Substitutions in a minibinder against CheW

The binder covered two kinds of surface on the chemotaxis protein CheW from Gammaproteobacteria: a largely nonpolar helix near the N-terminus, and a patch of strands and short connecting segments where hydrophobic and charged side chains mix. The starting design was an 83-residue helical minibinder.

Target sequence: MNAVAPPDPFTLLQDLARTFTKAASRLPAQAEYSPVATMVAFQLAGCDALVDLECLSEILPVRHLTRLPQVQPWMRGIANVRGKLLPVVDGAEFLGQGLTSPSKHQRILVMVSDDFSAGVIVDRVDGLRHFAHDMFRERQELQAGPFHRFVAGGLIDANQRILPLFDPALLFQDPTFRDASLRRPAAQTN

Starting binder: SPREEYLEALAKEVLGELSPEEIRQTYDVLVSLSDEEMERFLKELAKMLFSEYEQISEELVEIARELIEIFIVLLEEEIRRRQ

Predicted structure:
Amino acid sequence: MNAVAPPDPFTLLQDLARTFTKAASRLPAQAEYSPVATMVAFQLAGCDALVDLECLSEILPVRHLTRLPQVQPWMRGIANVRGKLLPVVDGAEFLGQGLTSPSKHQRILVMVSDDFSAGVIVDRVDGLRHFAHDMFRERQELQAGPFHRFVAGGLIDANQRILPLFDPALLFQDPTFRDASLRRPAAQTN
Amino acid sequence: SPREEYLEALAKEVLGELSPEEIRQTYDVLVSLSDEEMERFLKELAKMLFSEYEQISEELVEIARELIEIFIVLLEEEIRRRQ
């Protein structure tokens, strides 16, 4: 075994980069230094979209829901999630469309904004994706899609596509979303 | 900050893997790099460190720069301590 010979600067720098990468795999809590929110990639109404993982409390399979009488078709029901009652809506039906994937691939994205939360059924979840903040693109750079009114902007991917960034706050502020018609006690009890 | 604490921990981990000879050699190479050479190195480092990201951006390269700046300080301190 030779003593440490001085490698050329290029080889030394390559070895250093490998050393840093190996050391990084051994350290805990790498997510906290990520400069960008981790995104959840999903498909809804035939379109690929992203939502900030920090805006989700859970991702659940679609299971039995307690149905509600006299509500809009997109209001699928109520779920009990760790002791809390959660309204669950069909995301595609809310947009005037239908889910296009088999039910085993569908997921409930439990979205949270301020003190409000609701489950939104989507066609599928495609996994986590990581974007730096400077990959953000303004809303006017996006092509309008079926949920454009709930999109604050987009993120550009490695293929130079701008993926719409779904904003739960915009959905939760929507007057149609906030009132499922005929669900209110006055309509039901009187 | 949590980022600076993480980067310092990472830099210390790598320092601990280097022999005294490697510490000197590494320091001498890093401080001798031109701005262009440093930028090329930082881009390559960012590609390896942030391989899970959709693409390497200037923001990720700047994080790699911060890491190397911390590392250079640690190398210099270690060299001085052994004198």
């Amino acid at each position: 075994m030779n003593a440490v010979a001085p490698p050329d600067p290029f080889t030394l720098l390559q070895d250093l980069a490998r050393t840093f990468t190996k050391a990084a795999s051994r350290l805990p809590a790498q997510a906290e230094y990520s400069p960008v929110a981790t995104m959840v990639a999903f498909q809804l109404a035939g379109c690929d979209a992203l939502v900030d993982l920090e805006c989700l409390s859970e991702i659940l399979p679609v299971r039995h829901l307690t149905r509600l009488p006299q509500v809009q078709p997109w209001m699928r029901g109520i779920a009990n999630v760790r002791g809390k009652l959660l309204p669950v809506v069909d995301g595609a039906e809310f947009l005037g469309q239908g889910l296009t994937s088999p039910s085993k691939h569908q997921r409930i994205l439990v979205m949270v904004s301020d003190d409000f939360s609701a489950g939104v059924i989507v066609d599928r979840v495609d996994g986590l994706r990581h974007f730096a903040h400077d990959m953000f693109r303004e809303r006017q750079e996006l092509q309008a899609g079926p949920f454009h009114r709930f999109v604050a902007g987009g993120l550009i991917d490695a293929n130079q596509r701008i993926l719409p960034l779904f904003d739960p706050a915009l959905l939760f502020q929507d007057p149609t979303f906030r009132d499922a018609s005929l669900r209110r006690p006055a309509a039901q009890t009187n | 900050s949590p980022r600076e604490e993480y980067l310092e921990a990472l830099a210390k981990e790598v320092l601990g893997e280097l022999s005294p000879e490697e510490i000197r050699q590494t320091y001498d190479v890093l401080v001798s790099l031109s701005d262009e050479e440093m930028e090329r190195f930082l881009k390559e480092l960012a590609k390896m460190l942030f391989s899970e990201y959709e693409q390497i951006s200037e923001e990720l390269v700047e994080i790699a720069r911060e890491l190397i700046e911390i590392f250079i300080v640690l190398l210099e301190e270690e060299i001085r301590r052994r004198q």

The binder's four helices gathered around the target helix, roughly from Pro9 to Arg26, while the loop between its third and fourth helices lay near target His130 to Met135. All structures and binding effects described here were computed, and none was measured. Each round was compared with the parent sequence, meaning the best design up to that point. Substitutions always refer to the binder.

Round 1. M48R, in the third helix, left predicted affinity about unchanged. Met48 had rested against target Ala17 and Arg18. The arginine kept the Ala17 contact but put its positive charge near Arg18 and no longer packed against it. Any repulsion seemed cheap, perhaps because both long side chains could turn toward solvent. The parent sequence was retained.

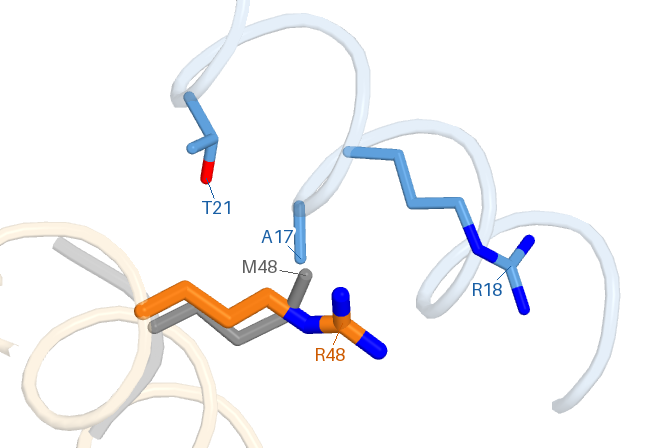
M48R beside target Ala17, Arg18 and Thr21, with the old side chain in gray, the new one in orange and target residues in blue. The close-ups each come from a single predicted structure, whose polar contacts are dashed; the text counts only contacts that most of the models share.

Round 2. L60M, in the fourth helix, was computed to be unfavorable. Leu60 had touched target Pro35 and Ala132, whereas methionine reached only Ala132. Nearby, binder Ser57 lost its hydrogen bond to target Asp134, and binder Glu59 lost some of its hydrogen bonding to His133 and Asp134. The branched leucine may have steadied this junction better than a flexible methionine could, and it stayed.

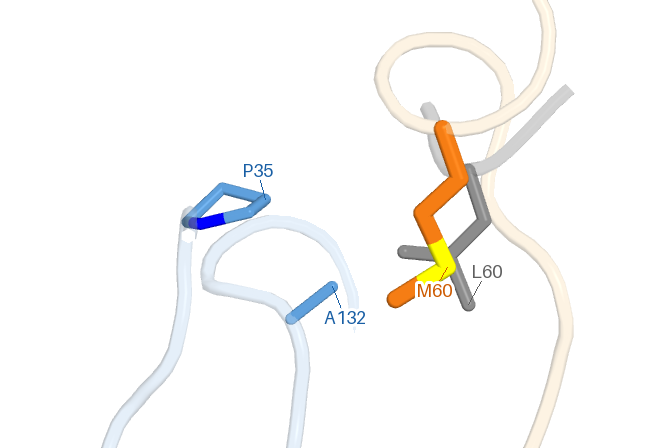
L60M with target Pro35 and Ala132.

Round 3. With R3Y, near the start of the first helix, predicted affinity held steady. Arg3 had leaned on target Tyr33, and the new ring extended that contact to Ser34 and Pro35. Covering more surface at this end of the binder evidently added little, so the substitution was not adopted.

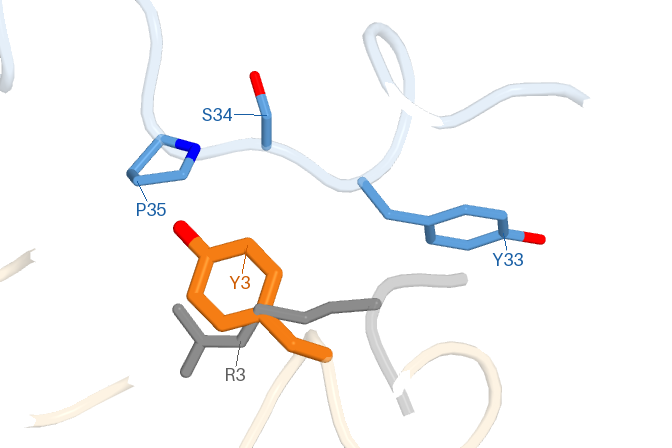
R3Y with target Tyr33, Ser34 and Pro35.

Round 4. Predicted affinity rose sharply with Y53V, in the loop after the third helix. Tyr53 had made a hydrogen bond to target Ser34 and lain against Pro35, His130 and Phe131. Valine gave up that bond and settled against Val36 and His130. Binder Phe50 now reached target Pro35, and binder Glu59 packed against Asp134. A compact, beta-branched side chain, which favors an extended backbone, plausibly let the loop sit better along the target strand. This variant became the parent sequence.

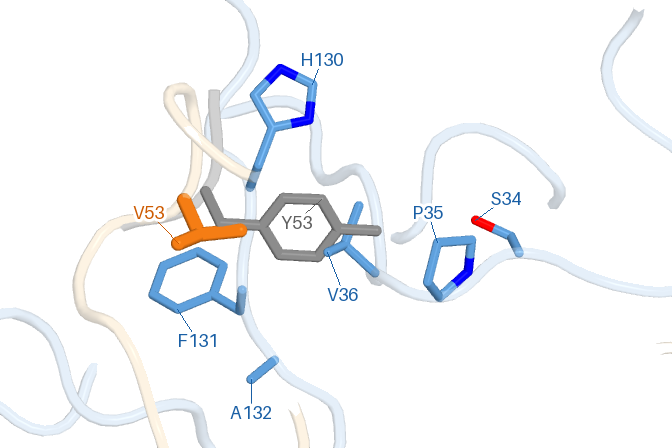
Y53V among target Ser34, Pro35, Val36, His130, Phe131 and Ala132.

Round 5. S57D, in the same loop, was computed to be strongly unfavorable. Ser57 had been hydrogen-bonded to target Asp134. The aspartate touched Ala132 and Asp134 and bonded to the latter's backbone, but it also brought one carboxylate close to another. Binder Val53 and Glu54 gained contacts, while binder Gln55 and Glu59 lost hydrogen bonds and Tyr6 left target Tyr33. Charge repulsion beside Asp134, which already had binder Glu59 as a neighbor, was the likely cost. Serine was kept.

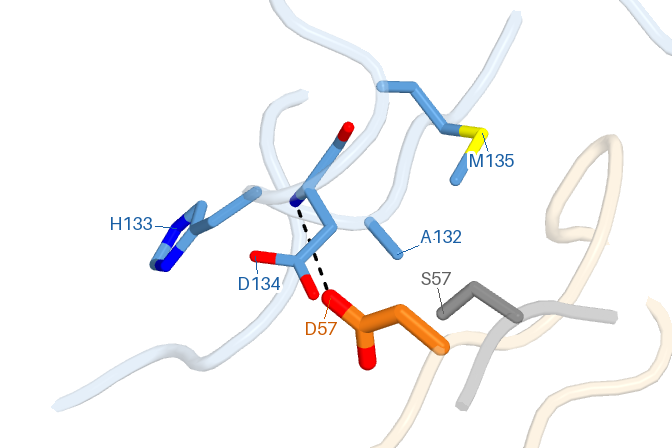
S57D with target Ala132, His133, Asp134 and Met135.

Round 6. The pair L42A/Q55V raised predicted affinity. Position 42, in the third helix, had no stable contact with the target as either leucine or alanine. In the loop, Val55 kept the contact with target Met135 but lost the glutamine's hydrogen bonds to the backbone of Ile156 and Asp157. Binder Glu54 picked up packing on Asp157 and a hydrogen bond to the Ala158 backbone, while binder Ile68 came away from target Phe20. Valine is a reasonable partner for methionine, but neither substitution was tried alone, so the credit could not be divided. Both were carried forward.

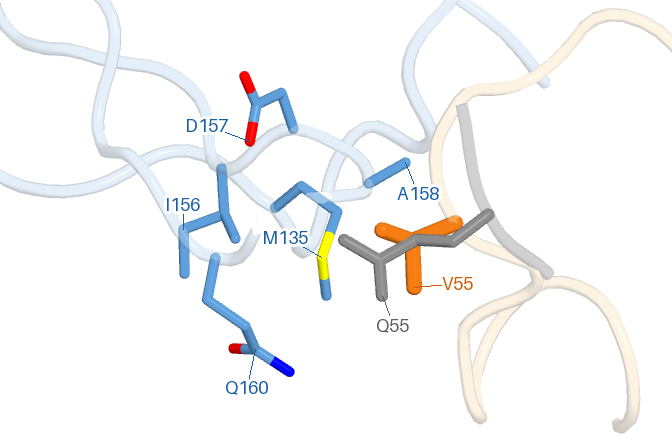
Q55V with target Met135, Ile156, Asp157, Ala158 and Gln160.

Round 7. E52Y, at the start of the loop, was computed to be favorable. In the parent sequence, Glu52 had touched target His130 and formed a hydrogen bond with it. Tyrosine dropped the bond and packed against both His130 and Val36, and binder Met48 gained a contact with target Thr21. The broad ring probably covered this partly nonpolar spot better than a carboxylate had. Tyr52 joined the parent sequence.

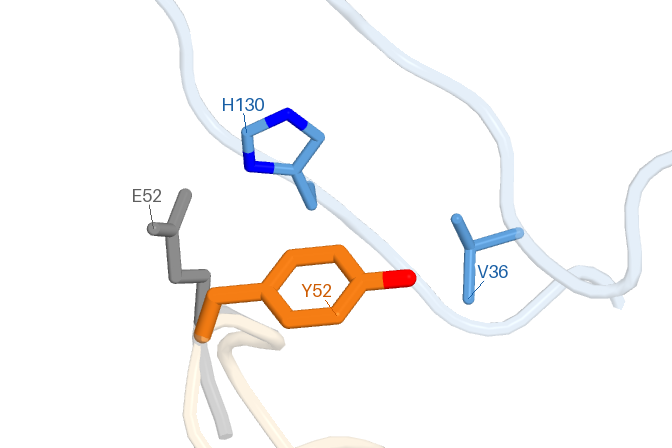
E52Y with target Val36 and His130.

Round 8. M48E made no appreciable difference to predicted affinity. Glutamate still touched target Ala17 and Arg18, lost Thr21, and formed no salt bridge with the arginine. Since both charges had now been tolerated here, position 48 appeared insensitive to the electrostatics of Arg18. Methionine remained.

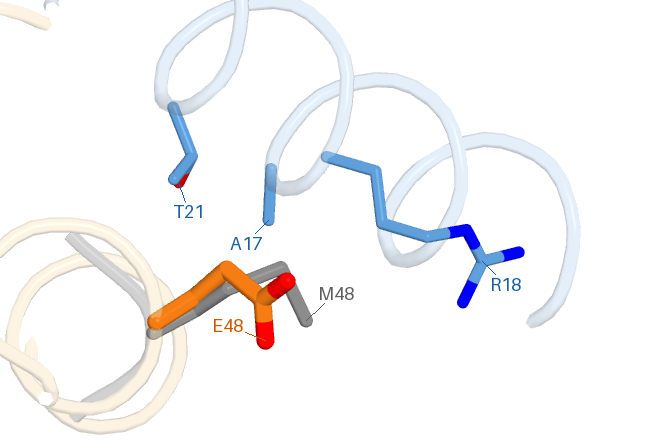
M48E with target Ala17, Arg18 and Thr21.

Round 9. Predicted affinity fell steeply with E54R/E59D, and the variant could not be placed reliably on the target. Binder Glu54, in the loop, had formed a salt bridge with target Arg129, paired backbone to backbone with His130, touched Phe131 and Asp157, and bonded to the Ala158 backbone. Binder Glu59, in the fourth helix, had hydrogen-bonded to Asp134. An arginine at 54 would be expected to repel Arg129, and a shorter acid at 59 might not reach its partner. Either or both could have been responsible, and the pair was discarded.

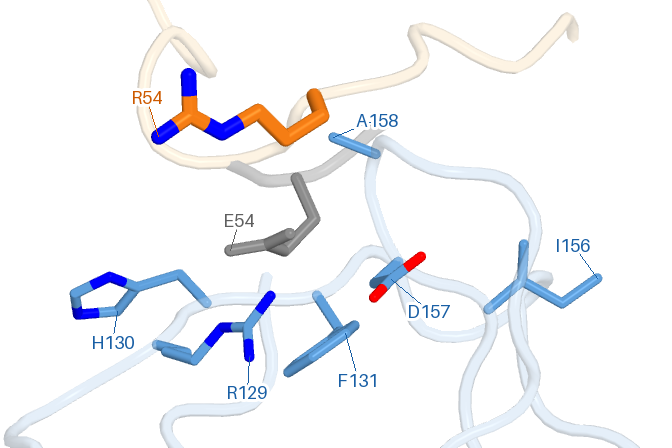
E54R, with the variant laid onto the earlier design's pose, beside target Arg129, His130, Phe131, Ile156, Asp157 and Ala158.

Round 10. F41Q, in the third helix, was computed to be roughly neutral. Phe41 had lain against target Leu13 and Leu16. Glutamine kept only Leu13, and binder Leu33 lost its own contact with that residue. The contacts did not explain why losing this hydrophobic packing cost so little. The parent sequence was unchanged.

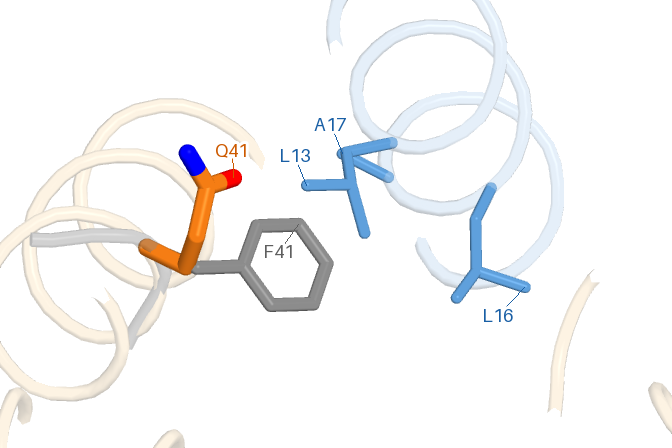
F41Q with target Leu13, Leu16 and Ala17.

Round 11. Predicted affinity stayed level with Q25R/V29A, both in the second helix. Gln25 had only grazed target Pro7 and Leu12, and the arginine touched Pro6. Ala29 kept the valine's contacts with Pro9 and Leu13 but lost Leu12. Binder Thr26 also left Leu12, while binder Leu30 gained Leu13. Packing at this end of the target helix seemed able to rearrange, although opposing effects might have canceled. Neither substitution was kept.

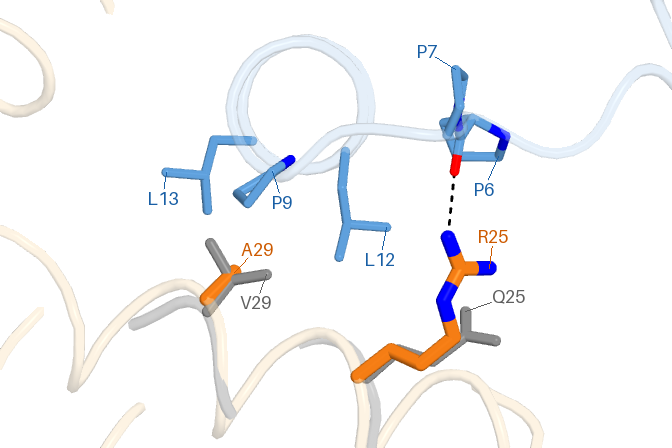
V29A and Q25R with target Pro6, Pro7, Pro9, Leu12 and Leu13.

Round 12. L33G, in the loop after the second helix, had essentially no effect on predicted affinity. Leu33 had touched target Leu13, and glycine made no lasting contact. That interaction was probably peripheral, but removing it offered no gain, so leucine stayed.

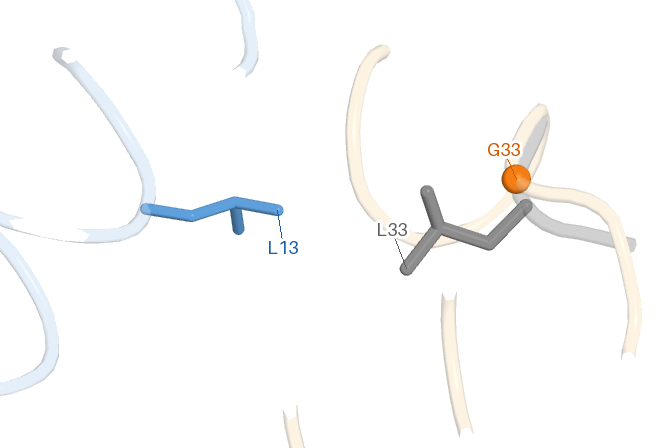
L33G with target Leu13.

Round 13. L10F, in the first helix, was computed to be neither favorable nor unfavorable. Phenylalanine met the same target residues as leucine had: Phe20, Ala23, Ala24 and Leu27. Binder Glu17 replaced Val14 against target Thr19, and binder Met48 lost Thr21. The small alanines presumably left room for either hydrophobic side chain. The parent sequence kept Leu10.

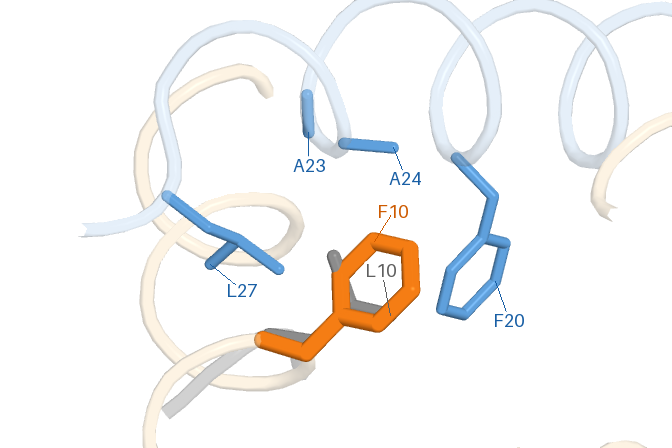
L10F with target Phe20, Ala23, Ala24 and Leu27.

Round 14. P2L/E54M caused a large fall in predicted affinity. At the start of the first helix, Leu2 touched target Tyr33 just as proline had. Met54 lost all of the glutamate's interactions, including the Arg129 salt bridge and His130 backbone pairing, and turned up beside target Asp52 and Cys55 in an altered pose. Binder Phe50 also lost target Val36. Together with round 9, this suggested that Glu54 anchored the loop, though it was never changed alone. The pair was rejected.

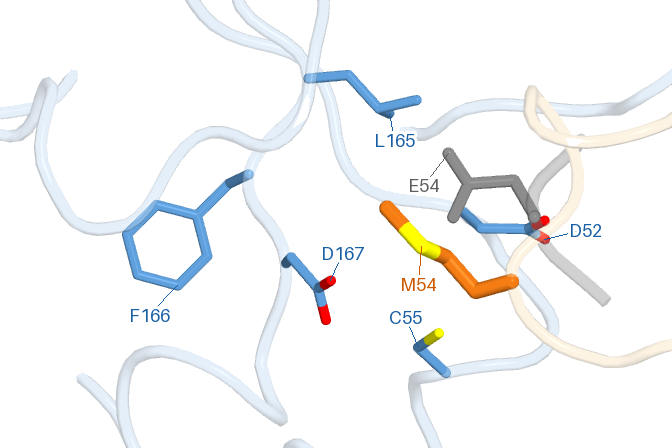
E54M, with the old binder laid onto the new pose, beside target Asp52, Cys55, Leu165, Phe166 and Asp167.

Round 15. V53L was computed to be highly unfavorable. Leucine touched the same target residues as valine did in the parent sequence: Val36, His130 and Phe131. Binder Val55 gained target Ala158, but binder Glu54 lost its backbone hydrogen bond with His130 and its packing on Phe131 and Asp157. The longer side chain probably pushed the loop off the strand. Tyrosine had also done much worse than valine, which pointed to a need for small size or beta branching. Valine was retained.

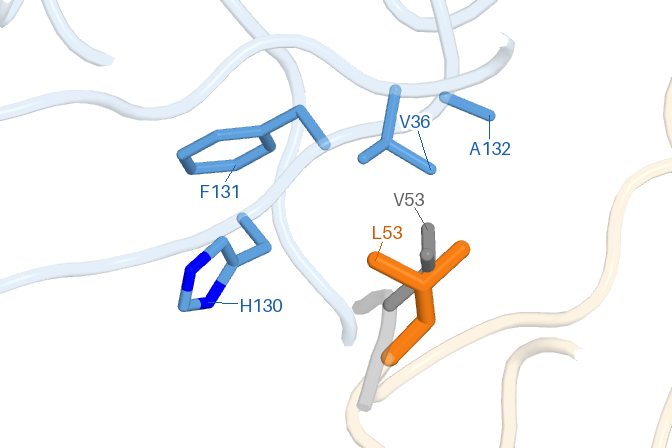
V53L with target Val36, His130, Phe131 and Ala132.

The best design overall came from round 7 and carried L42A/E52Y/Y53V/Q55V. Its predicted affinity was far above that of the starting binder, and its interface was modelled with confidence.

Final binder: SPREEYLEALAKEVLGELSPEEIRQTYDVLVSLSDEEMERFAKELAKMLFSYVEVISEELVEIARELIEIFIVLLEEEIRRRQ

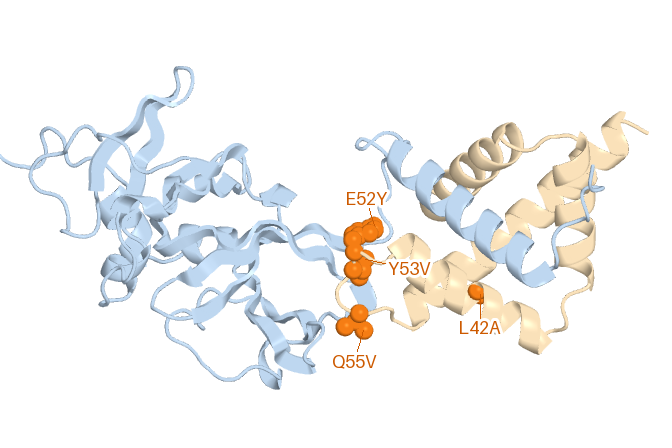
The final complex, with the target in pale blue, the binder in pale orange and side chains that differ from the start as orange spheres.

On the target helix, the predictions favored a broadly hydrophobic cover. Binder Leu10, Val14, Leu30, Leu45, Leu67 and Phe71 packed around target Leu16 and Phe20, and binder Glu13 and Glu17 paired with Arg26, although most of these were never varied. Binder positions 3, 10, 25, 29, 33, 41 and 48 accepted the substitutions tried without predicted gain.

The predictions were much more selective from binder position 52 to 60. They favored tyrosine at 52 over target Val36 and His130, a compact valine at 53, and glutamate at 54 facing Arg129 with its backbone paired to His130. They also favored a small, neutral hydrogen-bonding residue at 57 beside Asp134 and leucine at 60 near Ala132. Valine at 55 against Met135 was supported only in combination with Ala42. The changes to avoid, on these predictions, were a larger side chain at 53, an acid at 57, methionine at 60 and, less certainly, replacing the glutamate at 54 or shortening the one at 59.